Client: What kind of surface does the minibinder cover on this target, a DUF5615 family PIN-like protein from Bacteroidota?

The target sequence is: MKLLLDESLPVKLKHRFIEKGYETFTTRDMKWLGTKNGDLLSLMLQSNFTTFITIDNNVAFQQNFNNYPMRVIVLVAHDNTYETIMQFFETIIKKLSETFTGVQVVMHPDY

The starting binder is: QPERRTPSGVSLRQLQAYRLNLKVEELRYRYIRKLMRKKGAKPRLRTALARARRKIRKYRRLIREAQ

Structure prediction before any mutation:
Amino acid sequence: MKLLLDESLPVKLKHRFIEKGYETFTTRDMKWLGTKNGDLLSLMLQSNFTTFITIDNNVAFQQNFNNYPMRVIVLVAHDNTYETIMQFFETIIKKLSETFTGVQVVMHPDY
Amino acid sequence: QPERRTPSGVSLRQLQAYRLNLKVEELRYRYIRKLMRKKGAKPRLRTALARARRKIRKYRRLIREAQ
């Protein structure tokens, strides 16, 4: 399973996913910043990414899901800080272990 | 596959995308409201709530105009 993190997410988060055994890259690592949403999905498929994780809604990405098994996780929080996201990191890991396609929303389980 | 379009010229895929964005922002709005009740209406939370409300209004307008 190969994860792509949106550039809006803190870079330290990449290392936490790698520690959990996920091959993880950011859009900055791939040099895909500024790529239009339709083009990003094509690049992801060509590079064998299966999952996109973002805190900002990027629904143009969803327009191509009917053609391929692609997963999008949208994180719901009040900010994009590392400290905030780590409060529900294990919930994100649990979601990644599940079978799904399309958009799934993940937020802190106590809220 | 060829995209169907509404009378406004918005594709059905774009309309679906607007609806999904609206749903996510409504969840974010409710989440922030709940957090504010628990921890108080701190300035950062008020800003985040206002941002979510603006996005909700945006997507509702885009959906209305596309139909």
């Amino acid at each position: 399973m190969k994860l792509l993190l949106d550039e809006s997410l803190p870079v330290k988060l990449k290392h936490r996913f790698i520690e959990k055994g996920y091959e993880t890259f950011t859009t900055r690592d791939m040099k895909w910043l500024g790529t239009k949403n339709g083009d990003l999905l094509s690049l992801m498929l060509q590079s064998n990414f299966t999952t996109f994780i973002t805190i900002d809604n990027n629904v143009a990405f969803q327009q191509n899901f009917n053609n391929y098994p692609m997963r999008v996780i949208v994180l719901v929080a009040h900010d994009n800080t590392y400290e905030t996201i780590m409060q529900f990191f294990e919930t994100i890991i649990k979601k990644l272990s599940e079978t799904f396609t399309g958009v799934q929303v993940v937020m802190h389980p106590d809220y | 596959q060829p995209e169907r379009r509404t009378p406004s010229g918005v594709s059905l895929r774009q309309l679906q995308a607007y609806r999904l964005n609206l749903k996510v922002e409504e969840l974010r709005y409710r989440y922030i409201r709940k957090l504010m009740r628990k921890k108080g209406a701190k300035p950062r939370l008020r800003t985040a709530l206002a941002r979510a409300r603006r996005k909700i209004r945006k997507y509702r307008r885009l959906i209305r105009e596309a139909q």

Consultant: It is a patch of helix, strand and loop that mixes polar side chains with aromatic and aliphatic ones. All structures here, and all verdicts on whether a substitution helps or harms binding, come from computation rather than measurement.

Client: The first variant changes binder leucine 27 to glutamate and leucine 35 to alanine. How does it fare?

Consultant: Both sit in the first helix, with no assignable contacts, since the starting binder has no reliable placement on the target. The pair is predicted to diminish binding, so the start remains the reference, meaning the best design so far. The variant is also unplaced, leaving no contacts to explain the result.

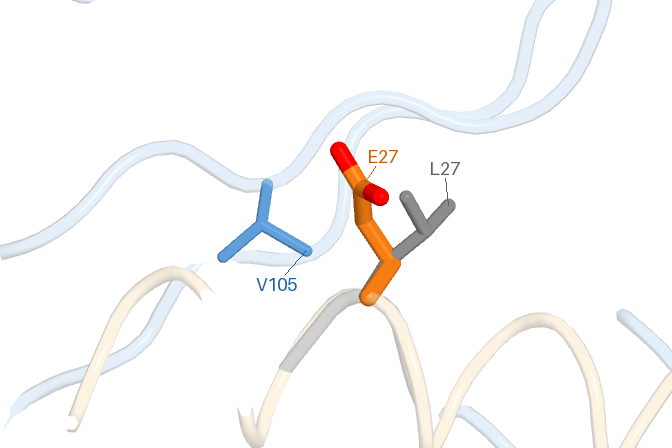
Leucine 27 to glutamate near target Val105, with the old binder laid onto the new pose, the old side chain gray, the new one orange and the target blue. Dashes in these pictures mark polar contacts in a single prediction; the text goes by what most predictions agree on, which may be fewer bonds.

Client: What about glutamine 14 to lysine with leucine 45 to methionine?

Consultant: These lie in the binder's first and second helices, respectively, without known partners. Together they are predicted to destabilize the complex. One adds positive charge and the other a more flexible side chain, but no dependable pose emerges to show which matters.

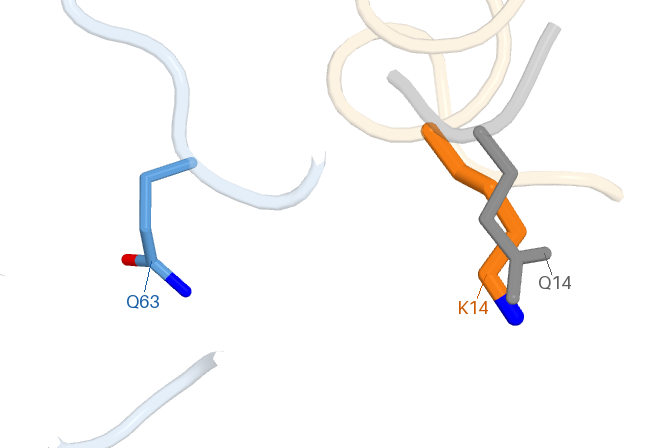
Glutamine 14 to lysine, with target Gln63.

Client: And alanine 17 to phenylalanine with lysine 39 to alanine?

Consultant: Both belong to the binder's first helix, again with undefined contacts. This variant is predicted to diminish binding. Its position on the target stays uncertain, and so does the cause.

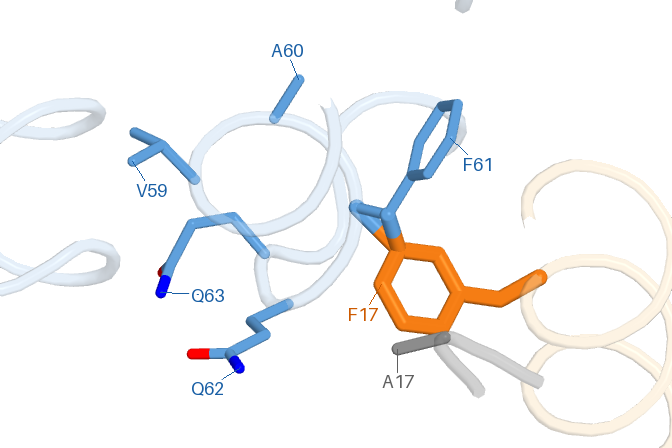
Alanine 17 to phenylalanine, beside target residues Val59 through Gln63.

Client: What happens with serine 8 to alanine and lysine 38 to valine?

Consultant: Binder Ser8 is in a loop and Lys38 in the first helix, neither with an established partner. The combination is predicted to stabilize the complex, and both substitutions carry forward in a new reference. The binder now takes a defined position, yet neither new residue touches the target consistently. Their contacts don't explain the gain, and neither can be credited alone.

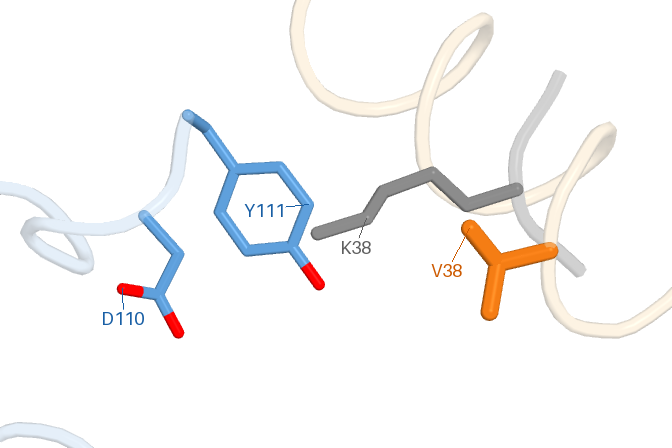
Lysine 38 to valine, with target Asp110 and Tyr111.

Client: From that reference, what does arginine 28 to threonine do?

Consultant: Arg28, in the binder's first helix, hydrogen bonds to target Asn57 and the backbone of Ala77 while resting against Val76. The substitution is predicted to destabilize the complex severely. The binder no longer settles anywhere convincingly, probably because threonine is too short to span those partners.

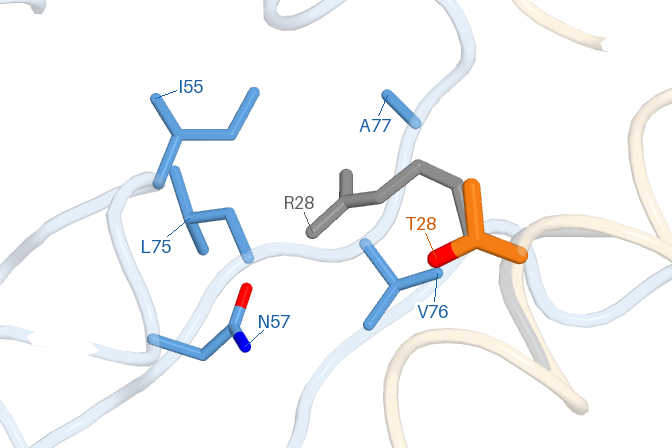
Arginine 28 to threonine, laid onto the earlier design's pose, with target Asn57, Val76 and Ala77.

Client: How about asparagine 21 to tyrosine together with glutamate 25 to serine?

Consultant: Both first-helix residues hydrogen bond to target Asn57, and binder Asn21 also bonds to the target's Asn58 backbone and leans on Phe61. Binding is predicted to diminish sharply, and no trustworthy pose remains. Disruption of the polar network around Asn57 is a plausible cause, though the two substitutions can't be separated.

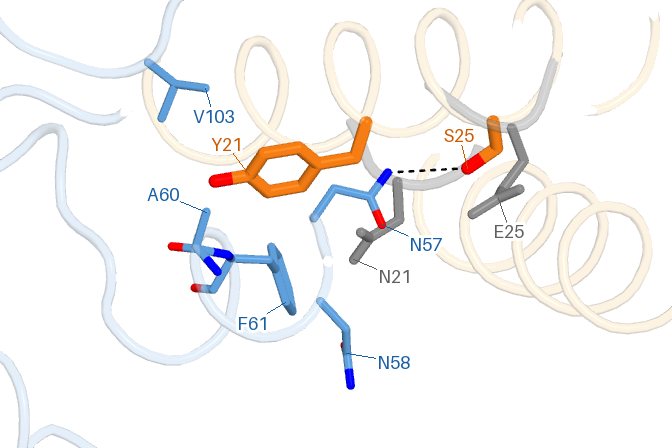
Asparagine 21 to tyrosine and glutamate 25 to serine, with target Asn57, Asn58 and Phe61.

Client: What does valine 24 to isoleucine give?

Consultant: Val24, on the same binder helix, nestles against target Asn57 and Phe61. Isoleucine is predicted to diminish binding, and the placement becomes uncertain. It adds just one carbon, which suggests that this spot is particular about shape.

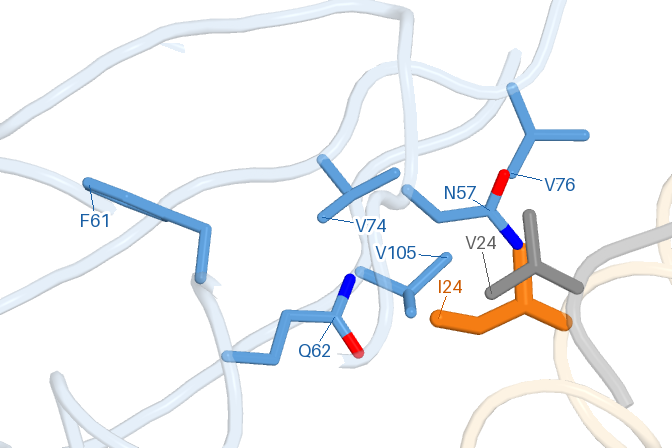
Valine 24 to isoleucine, with target Asn57, Phe61, Val74 and Val76.

Client: And tyrosine 31 to glycine?

Consultant: Binder Tyr31 extends from the first helix to target Ala77, His78, Met107 and Tyr111, and hydrogen bonds to His78. Its replacement is predicted to destabilize the complex greatly, leaving no clear binding mode. Glycine removes the whole ring and tends to loosen helices, and either effect could contribute.

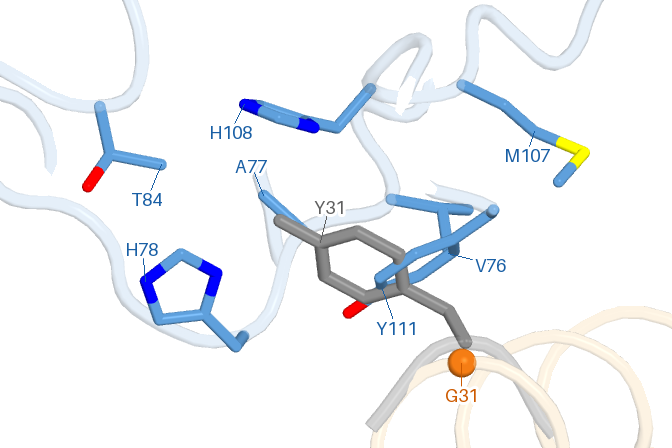
Tyrosine 31 to glycine, with target Ala77, His78, Met107 and Tyr111.

Client: What comes of leucine 45 to tyrosine?

Consultant: Leu45, in the binder's second helix, lies against target His78. Tyrosine is predicted to boost binding, so this variant becomes the reference. Tyr45 keeps that contact, and elsewhere binder Lys34 gains a hydrogen bond to the backbone of target Asp110. An aromatic ring may suit the flat histidine better, although the benefit could also be indirect.

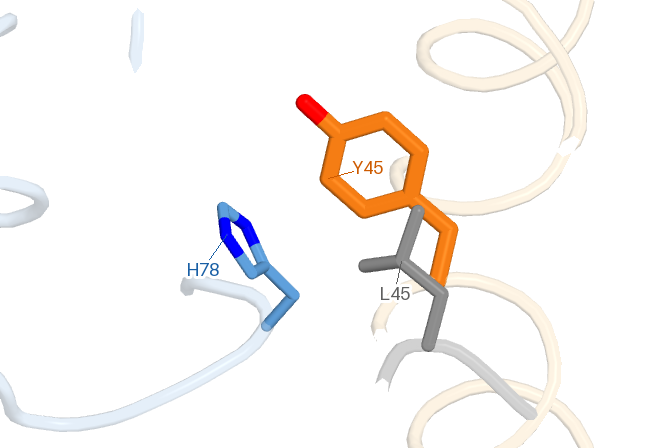
Leucine 45 to tyrosine, with target His78.

Client: And isoleucine 32 to tyrosine?

Consultant: Binder Ile32 also touches target His78, from the first helix. This substitution is predicted to diminish binding drastically. The binder loses its defined position, perhaps because the longer, rigid ring cannot fit where isoleucine does. Two positions facing the same histidine need not accept the same side chain.

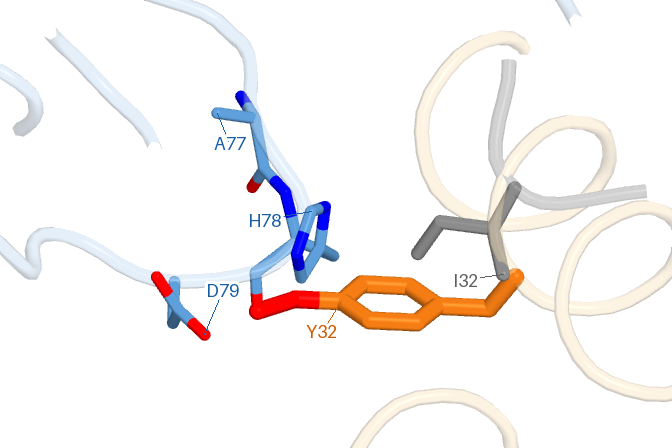
Isoleucine 32 to tyrosine, with target Ala77, His78 and Asp79.

Client: How does arginine 28 to histidine compare with the reference?

Consultant: There, binder Arg28 still links target Asn57, Val76 and the Ala77 backbone. Histidine is predicted to destabilize the complex by a wide margin, with no credible pose. It can form hydrogen bonds, but it is shorter and mostly neutral, so it probably cannot make the same bridge.

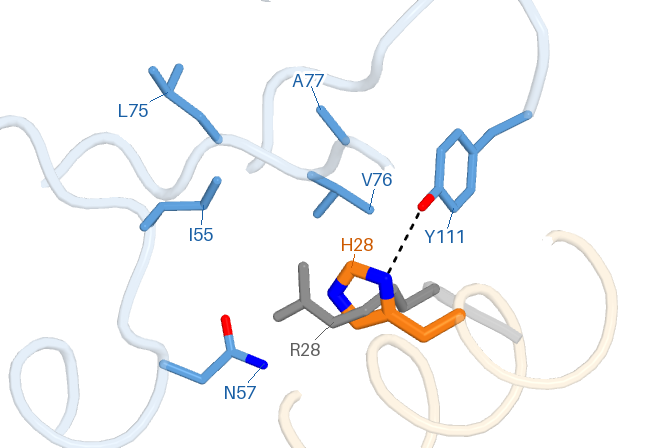
Arginine 28 to histidine, with target Asn57, Val76 and Ala77.

Client: What about arginine 28 to glycine plus valine 38 to alanine?

Consultant: Binder Arg28 has those same partners, and Val38, in the current reference, touches target Tyr111. The pair is predicted to diminish binding steeply, and the binder cannot be placed reliably. Losing arginine could be enough, given the other variants at that position, so the effect of alanine is unknown.

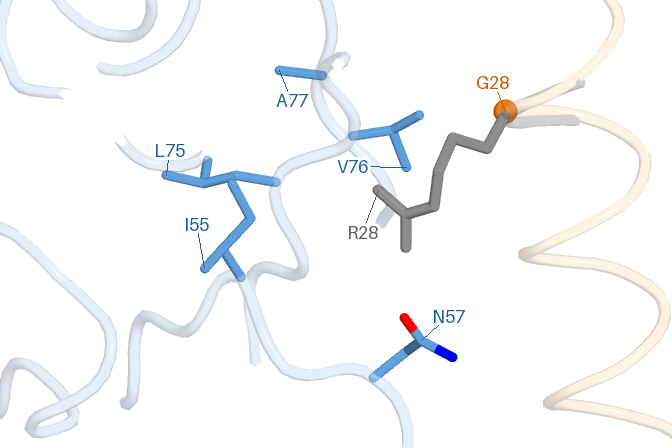
Arginine 28 to glycine, laid onto the earlier design's pose, with target Asn57, Val76 and Ala77.

Client: What follows from valine 24 to threonine?

Consultant: Binder Val24 sits against target Asn57 and Phe61. Threonine is predicted to destabilize the complex strongly, and the pose becomes unreliable. It has nearly valine's shape but trades a methyl for a hydroxyl, which is probably costly to bury. Together with the isoleucine result, this suggests a need for both small size and nonpolar character.

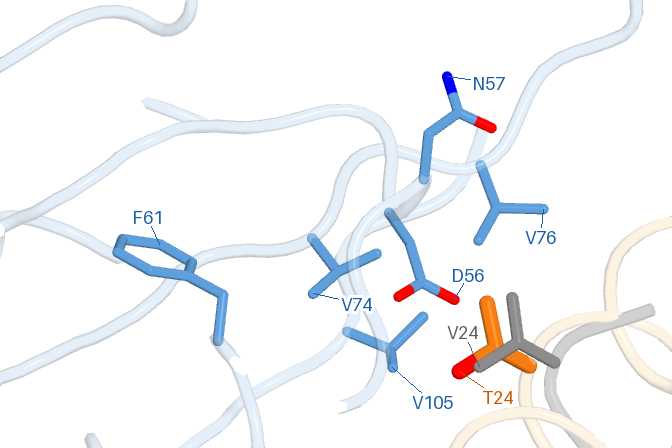
Valine 24 to threonine, with target Asn57, Phe61, Val74 and Val76.

Client: And arginine 28 to lysine?

Consultant: The binder's arginine bonds to target Asn57 and the Ala77 backbone, and lies along Val76. Lysine is predicted to diminish binding greatly, without a settled arrangement. Positive charge alone appears insufficient. Arginine's flat guanidinium group can donate hydrogen bonds across a wider span than lysine's single amine.

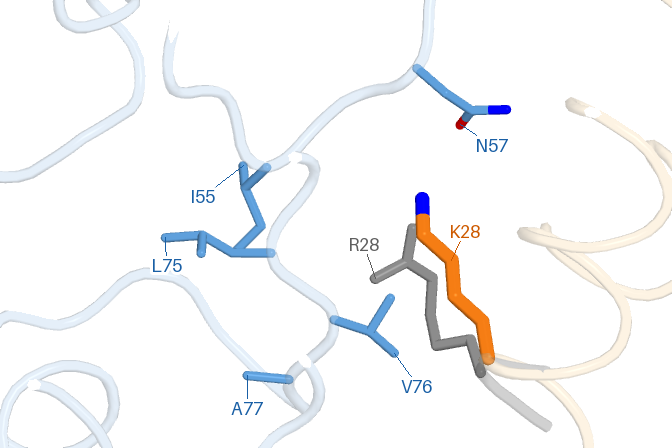
Arginine 28 to lysine, with target Asn57, Val76 and Ala77.

Client: How does leucine 27 to isoleucine do?

Consultant: Leu27, in the binder's first helix, meets target Met107. The swap is predicted to destabilize the complex severely, and no firm placement survives. Size and greasiness are essentially unchanged, so shape is the likely issue: isoleucine branches closer to the backbone and may fit the methionine poorly.

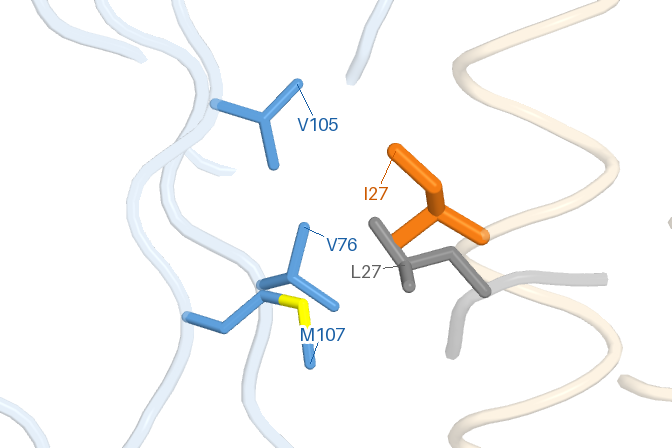
Leucine 27 to isoleucine, with target Val76, Val105 and Met107.

Client: What of asparagine 21 to histidine with lysine 34 to methionine?

Consultant: In this reference, binder Asn21 hydrogen bonds to target Asn57 and Asn58, including the latter's backbone. Binder Lys34, further along the helix, bonds to the target's Asp110 backbone and touches Tyr111. The variant is predicted to diminish binding heavily, and its pose is unresolved. Methionine lacks lysine's donor group, and histidine may misplace the bonds asparagine makes, but their shares are unknown.

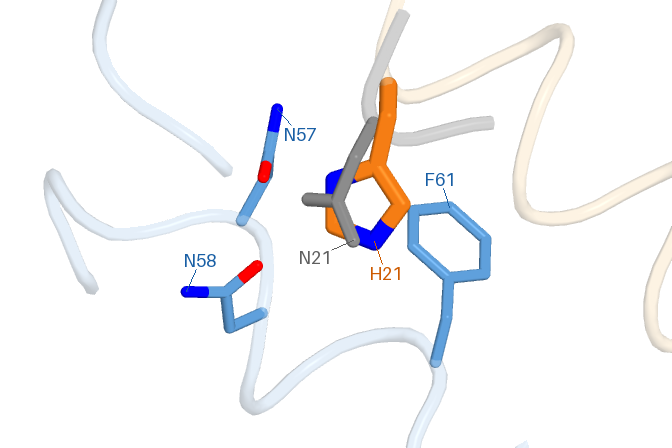
Asparagine 21 to histidine, with target Asn57, Asn58 and Phe61.

Client: What does leucine 20 to threonine do?

Consultant: Leu20, in the binder's first helix, rests on target Phe61. Threonine is predicted to destabilize the complex greatly. It only grazes target Asn57 and Gln62, and the losses spread: binder Asn21 gives up its bond to the target's Asn58 backbone, binder Val24 leaves Phe61, and binder Glu25 no longer bonds to Asn57. Branching next to the backbone may shift how this stretch of helix sits.

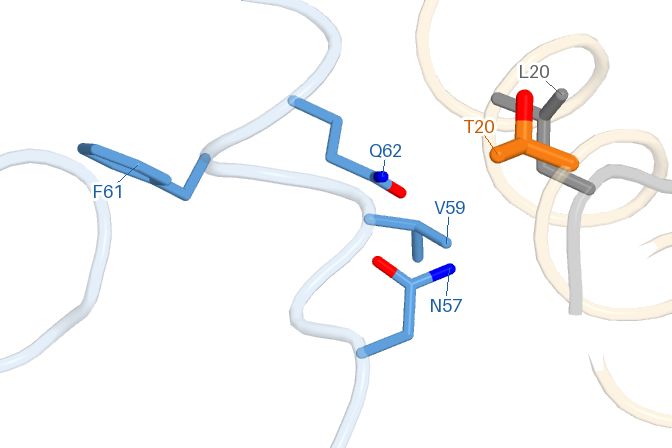
Leucine 20 to threonine, with target Asn57, Phe61 and Gln62.

Client: And leucine 20 to aspartate?

Consultant: The starting point is again binder Leu20 against target Phe61. Aspartate is predicted to boost binding and is kept in the new reference. It still lies against Phe61, with no new hydrogen bond to the target, so the contacts don't account for the gain. Like leucine, and unlike threonine, it branches one carbon further out, so shape may matter more here than hydrophobicity.

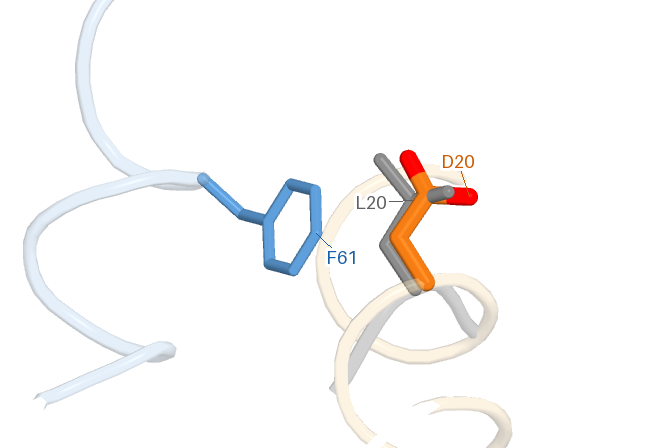
Leucine 20 to aspartate, with target Phe61.

Client: What happens with arginine 13 to serine and arginine 28 to tryptophan?

Consultant: Binder Arg13, early in the first helix, hydrogen bonds to the backbone of target Gln62, while Arg28 bridges target Asn57, Val76 and Ala77. Replacing both is predicted to diminish binding sharply, leaving no dependable pose. Tryptophan probably cannot reproduce that bridge, and serine's contribution is not isolated.

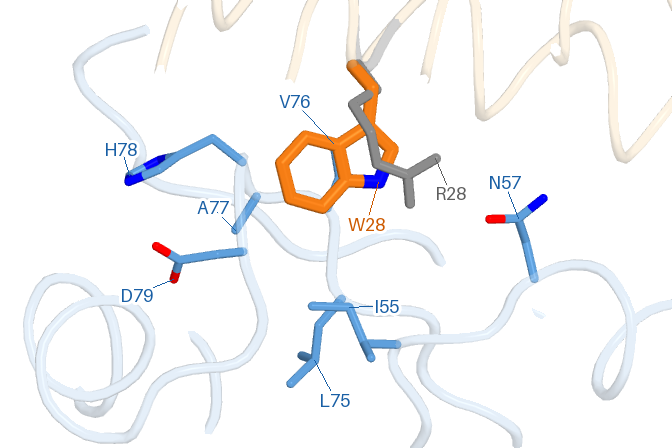
Arginine 28 to tryptophan, laid onto the earlier design's pose, with target Asn57, Val76, Ala77 and His78.

Client: Which design comes out best overall?

Consultant: The one carrying serine 8 to alanine, leucine 20 to aspartate, lysine 38 to valine and leucine 45 to tyrosine. Together these are predicted to stabilize the complex greatly relative to the start, and the interface is modelled with confidence.

Its sequence is: QPERRTPAGVSLRQLQAYRDNLKVEELRYRYIRKLMRVKGAKPRYRTALARARRKIRKYRRLIREAQ

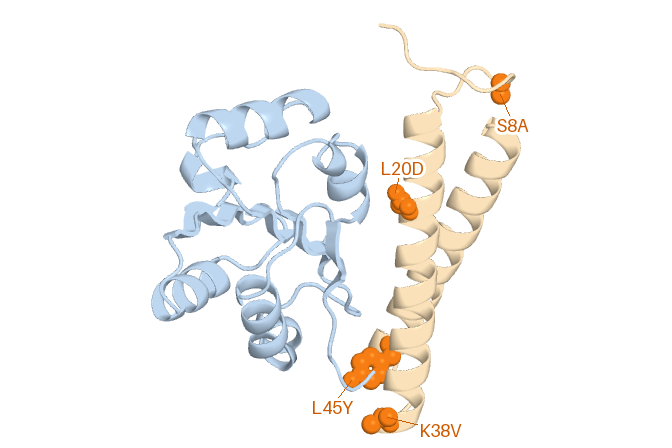
The whole final complex, with the target pale blue, the binder pale orange and the side chains that differ from the start as orange spheres.

Client: So what does this target want from a binder?

Consultant: The predictions favor one helix running from target Phe61 and Asn57 across to His78 and Tyr111. At its center they favor arginine at binder position 28, bridging target Asn57 and the Ala77 backbone, and tyrosine at 31 for ring packing and a bond to target His78. Around these go closely fitted nonpolar side chains: binder Val24 against target Asn57 and Phe61, Leu27 against target Met107, and Ile32 against target His78. Binder Asn21 and Glu25 supply polar partners for target Asn57, though they are only changed in paired substitutions.

Toward the edges, the predictions prefer aspartate at binder position 20, beside target Phe61, and tyrosine at 45, reaching target His78 from the second helix. Binder Lys34, Leu35 and Val38 cover target Tyr111. The changes to avoid, by these predictions, are replacing binder Arg28, even with lysine, stripping the ring from 31, putting tyrosine at 32, making 24 larger or polar, and introducing a branch next to the backbone at 20 or 27.